The target was an ATP-dependent zinc protease from an unclassified Devosia, or possibly one domain of it. The site was a stretch of strands bordered by a short helix and loops, and the binder was an 89-residue helical minibinder. All structures and binding outcomes here were computed, and none came from an assay.

Target sequence: MSKASRPMTIIGWREWVSLPQLGLERITAKIDTGARTSALHASNVAVIRHLDEAFVEFVVPGAGHERLCTAPLLDTRAIKNTGGKTEVRFIIQTQMLIAGRGWPIELSLADRGAMSFDLILGRTAIRRRNLLINPGRSFLTGDAQVPHGHEKAS

Starting binder: MLTEDEKILKDYLKNNKKPLVYQFLYYLYLMEEYGYGYDEEYFKEQAEFYGIGEEHAKAVRRILRRKPKKERPKNNREFLDFLEEIYNR

At the start, the binder's helix 2 lay across target P20, Q21, F55 and P72, with helix 3 near W103 and P104 and helix 5 near H50 and L51. Each new design was built on the working design, the best so far, and compared with it.

The first substitution was Y27F, in helix 2, where the tyrosine touched target P20, Q21 and Q95. With Y27F, predicted binding improved, and it was carried forward. The phenylalanine kept those contacts and added L97, while binder F24 reached target Q95. Dropping the hydroxyl probably suited the greasy surface of P20 and L97.

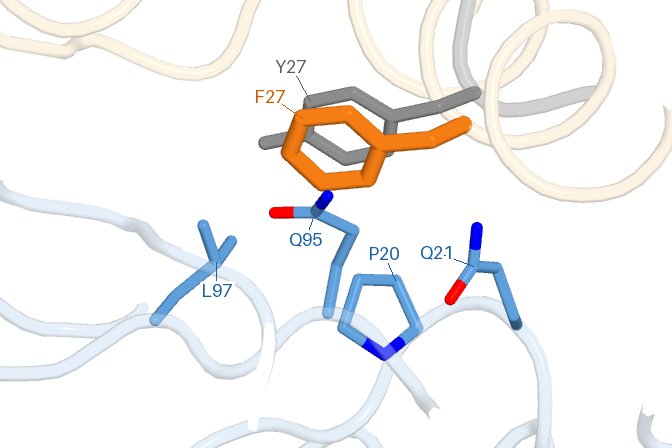
Y27F beside target P20, Q21, Q95 and L97, with the old side chain gray, the new one orange and target residues blue. Each close-up shows one of several predicted models, with close polar atoms joined by dashes; the description keeps to bonds found in a majority of the models.

Y26F made the same change next door, at a tyrosine resting on target Q21. In simulations, this variant was predicted to bind far less favorably than the working design. The ring still met Q21, but binder F27 lost target P20 and binder F24 lost Q95. The hydroxyl may have helped seat the helix beside the polar glutamine.

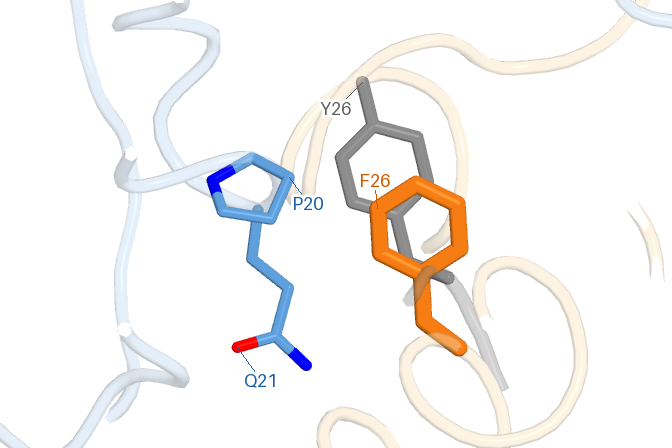
Y26F with target P20 and Q21.

Y36L replaced a loop tyrosine that lay against target L97 and P147. It seemed from the modelling that this variant bound much less strongly, and it could not be placed reliably on the target. Leucine may have lacked the reach or the hydroxyl that the loop needed.

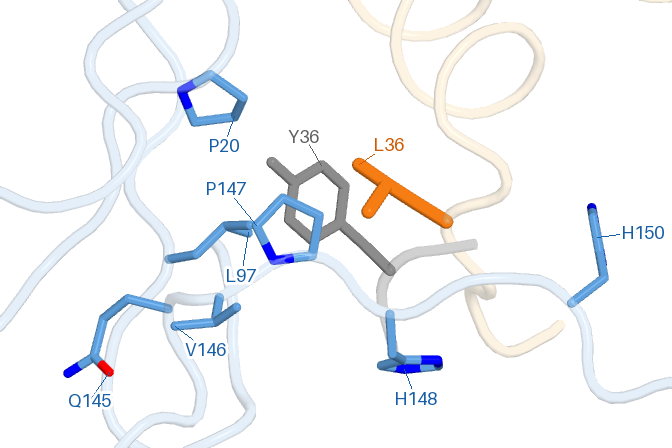
Y36L near target P20, L97 and P147.

In helix 5, R77H altered an arginine that formed a salt bridge with target E57. What followed was a large decline in predicted binding, again with no trustworthy pose. Histidine, being shorter and mostly uncharged, was probably a poor partner for the glutamate.

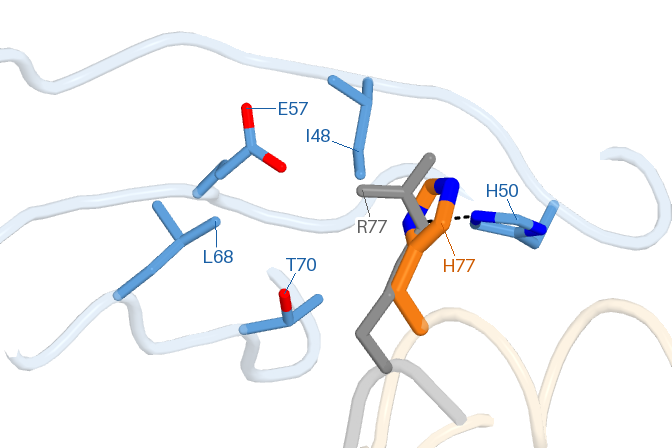
R77H near target H50 and E57.

Q23L+E33Q changed a pair of helix 2 residues. Q23 touched target P72 and made a backbone hydrogen bond with Q21, while E33 only grazed target K152. There was reason to expect weaker binding from the pair. L23 kept the old contacts and added Q93, and Q33 had no steady partner, but nearby binder L20, F24 and F27 each lost packing. Leucine may have nudged the helix, though neither substitution could be blamed alone.

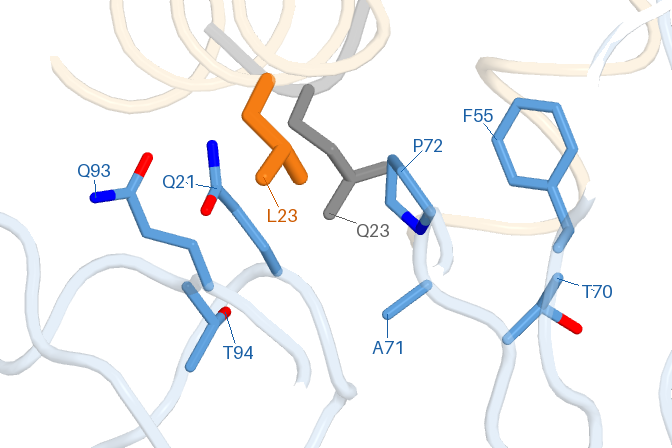
Q23L with target Q21, P72 and Q93.

F27H returned to the ring that covered target P20, Q21, Q95 and L97. Relative to the working design, it was predicted to disfavor complex formation. Histidine held on to the glutamines but lost P20 and L97. Phenylalanine had now outdone both tyrosine and histidine, suggesting a preference for a nonpolar ring.

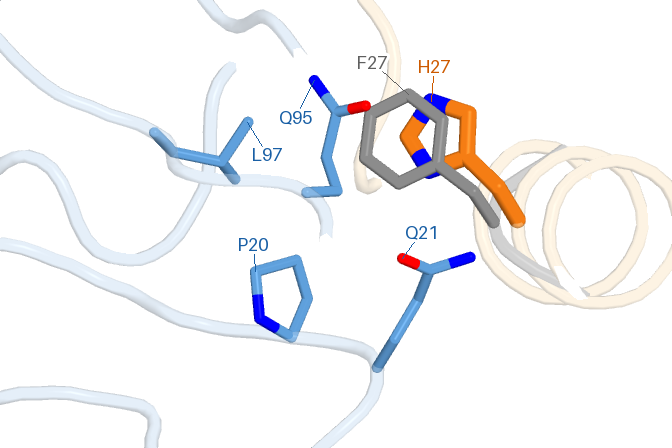
F27H among target P20, Q21, Q95 and L97.

E41L, in helix 3, replaced a glutamate that just brushed target R6. With E41L, modelled binding improved, and it joined the working design. The leucine made no lasting target contact. Elsewhere, binder Y34 picked up target E25 and V146, while Y36, Y42 and Q46 gave up some packing. These contacts did not clearly explain the gain.

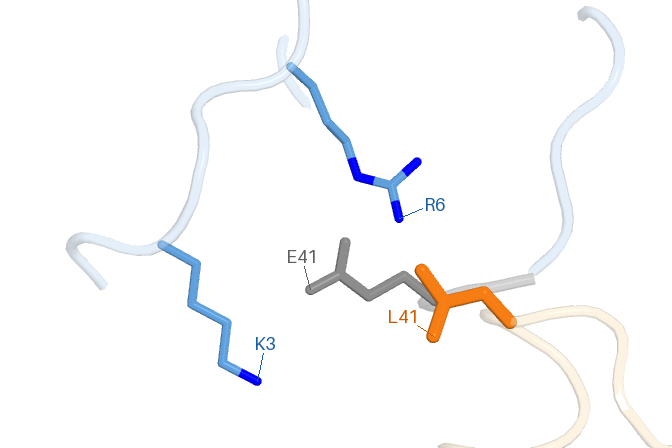
E41L near target K3 and R6.

K18N+Q23S combined a loop position that had no steady target partner with Q23, which lay on target F55 and P72 and had its backbone bond with Q21. In simulations, the variant was predicted to bind more favorably than the working design, so both substitutions were kept. N18 also stayed clear of the target. S23 gave up F55 but kept the rest and added a further hydrogen bond to Q21, while binder Y34 moved from target E25 and V146 to P147. A small polar side chain plausibly fitted well at 23, but the credit belonged to the pair.

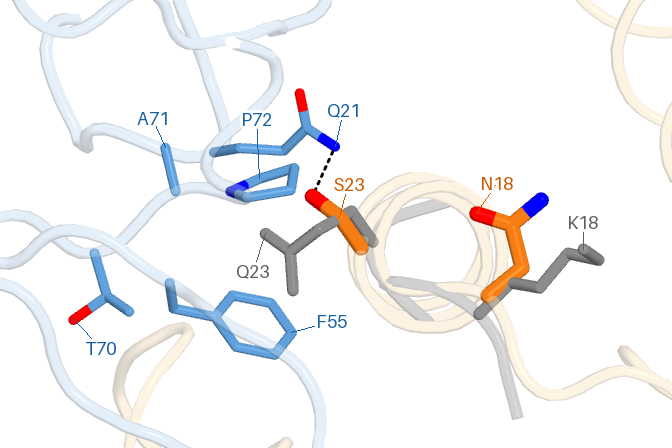
K18N+Q23S, with target Q21, F55 and P72.

L20Y enlarged a helix 2 leucine nestled against target P72, L74 and Q93. This variant was predicted to bind far less strongly, and no dependable complex emerged. The long, rigid ring may not have fitted where the branched leucine had.

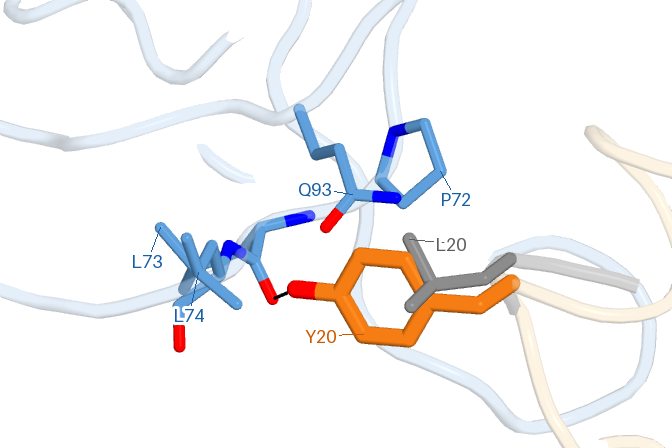
L20Y beside target P72, L74 and Q93.

Y34D put an aspartate in place of the helix 2 tyrosine that leaned on target P147. The result was a steep decline in computed binding. Aspartate still touched P147, so the contacts alone did not account for it. A negative charge near target E25, or against the nonpolar proline, may have been costly.

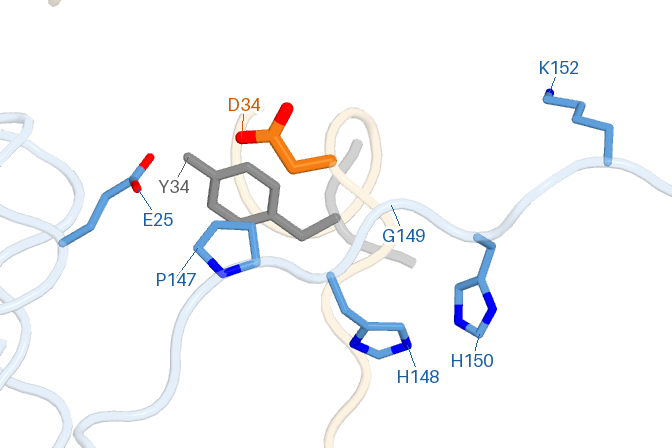
Y34D near target E25 and P147.

P19L changed the proline at the start of helix 2, which sat on target E53 and F55. There was reason to expect much weaker binding. Leucine kept both contacts and even added P72, though binder F24 lost target Q95. Proline's compact, rigid ring may have mattered more than extra surface.

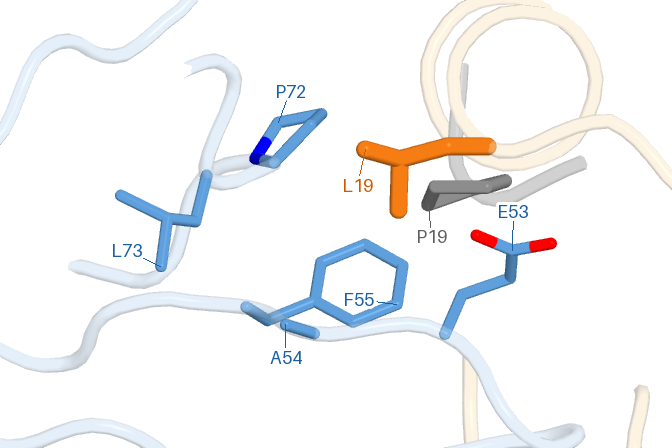
P19L with target E53, F55 and P72.

Y29Q+K74W involved a helix 2 residue and a loop residue, neither in steady contact with the target. Relative to the working design, the pair was predicted to strongly disfavor complex formation, and it yielded no reliable pose. Either substitution might have disturbed the binder's own fold, but the contacts offered no explanation.

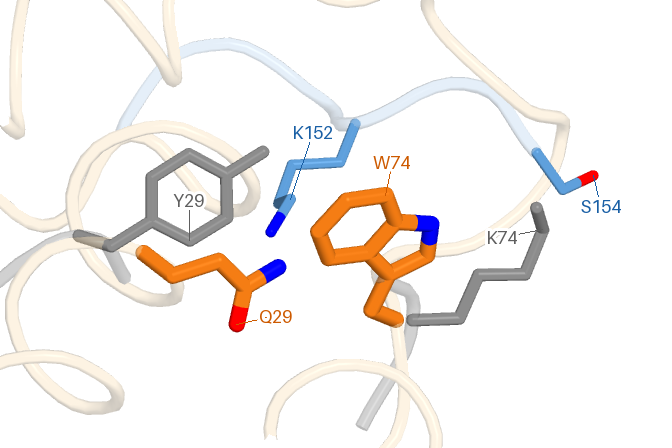
Y29Q+K74W laid onto the earlier design's pose, with target K152 and S154.

L20R+Y34N revisited the leucine on target P72, L74 and Q93 and the tyrosine on P147. The modelling suggested that this variant bound less strongly. R20 kept L74 and Q93 but lost P72, N34 had no stable contact, and binder S23 lost its added hydrogen bond to target Q21. Trading nonpolar surface for polar groups may have hurt at either position.

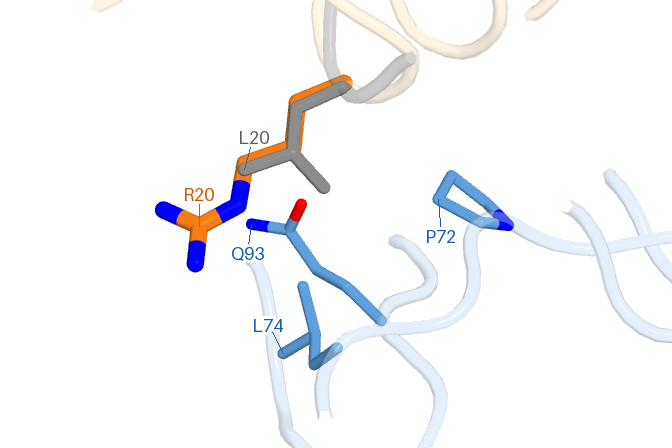
L20R with target P72, L74 and Q93.

P19D placed a charge where the proline met target E53 and F55. It brought a large decline in predicted binding. The pose shifted, and the aspartate had no steady target contact. Repulsion from E53 may have contributed, but since leucine also fared badly, the proline's shape probably mattered too.

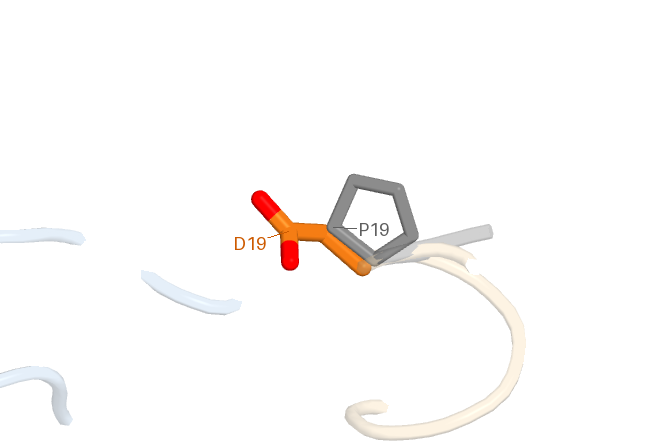
P19D, with the old binder laid onto the new pose and no target residue close enough to be drawn.

N76Q lengthened a helix 5 asparagine that hydrogen-bonded to the backbone of target T70. There was reason to expect stronger binding, and N76Q entered the working design. Glutamine packed against T70 in place of that bond. The extra methylene may have allowed a more comfortable fit, even without the hydrogen bond.

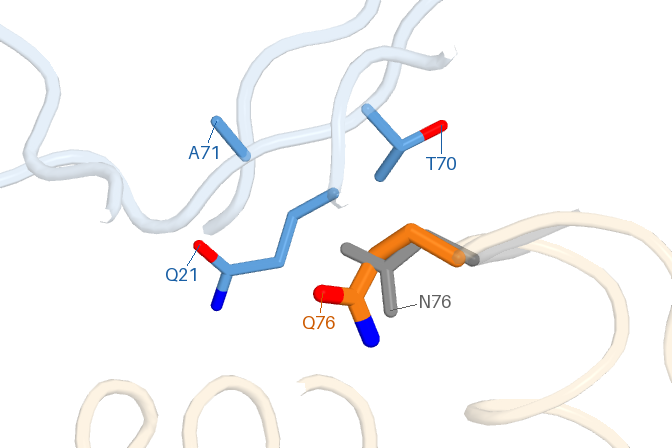
N76Q near target Q21, T70 and A71.

Y34L tried an aliphatic side chain in place of the tyrosine on target P147. Relative to the working design, it left predicted complex formation about unchanged, and the tyrosine stayed. Leucine only skimmed V146, and binder R77 lost a hydrogen bond to target H50. This suggested that the ring was dispensable, and that aspartate's trouble had come from its charge or polarity.

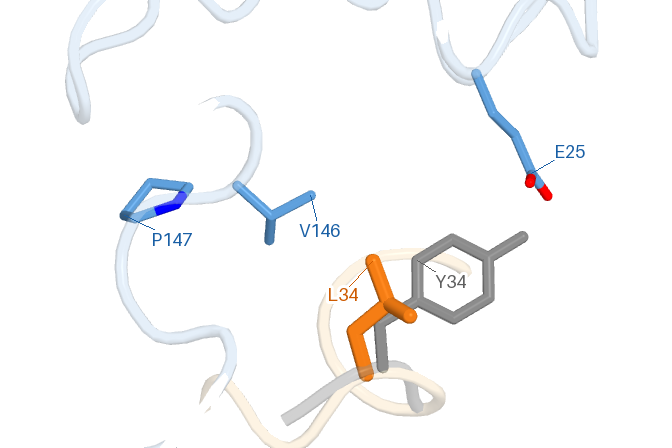
Y34L near target E25, V146 and P147.

The best design overall was K18N+Q23S+Y27F+E41L+N76Q. It was predicted to bind far better than the starting binder, with a confidently modelled interface.

Final binder: MLTEDEKILKDYLKNNKNPLVYSFLYFLYLMEEYGYGYDELYFKEQAEFYGIGEEHAKAVRRILRRKPKKERPKNQREFLDFLEEIYNR

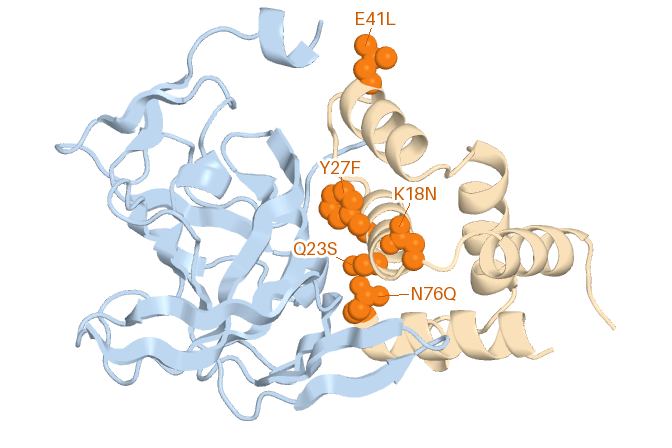
The whole final complex, with the target pale blue, the binder pale orange and the side chains that differ from the start as orange spheres.

For this target, the predictions favored a closely fitted helix 2. That meant proline at 19 against target E53 and F55, leucine at 20 against P72, L74 and Q93, tyrosine at 26 on Q21, and phenylalanine at 27 by Q95 and L97. Serine at 23 hydrogen-bonded to target Q21, although it was only tried together with N18. Position 34 accepted tyrosine or leucine, while loop position 36 favored tyrosine, which finished on target P147 and bonded to the backbone of Q145. Helix 5 did best with glutamine at 76 against target T70 and arginine at 77 opposite E57. Leucine at 41 was favored without any steady target contact.

The predictions argued against replacing the binder's P19, putting tyrosine at 20, a polar ring at 27 or an acid at 34, and giving up the Y26 hydroxyl or the R77 salt bridge. Extra contacts alone did not ensure better predicted binding, and residues away from the interface were not necessarily free to change.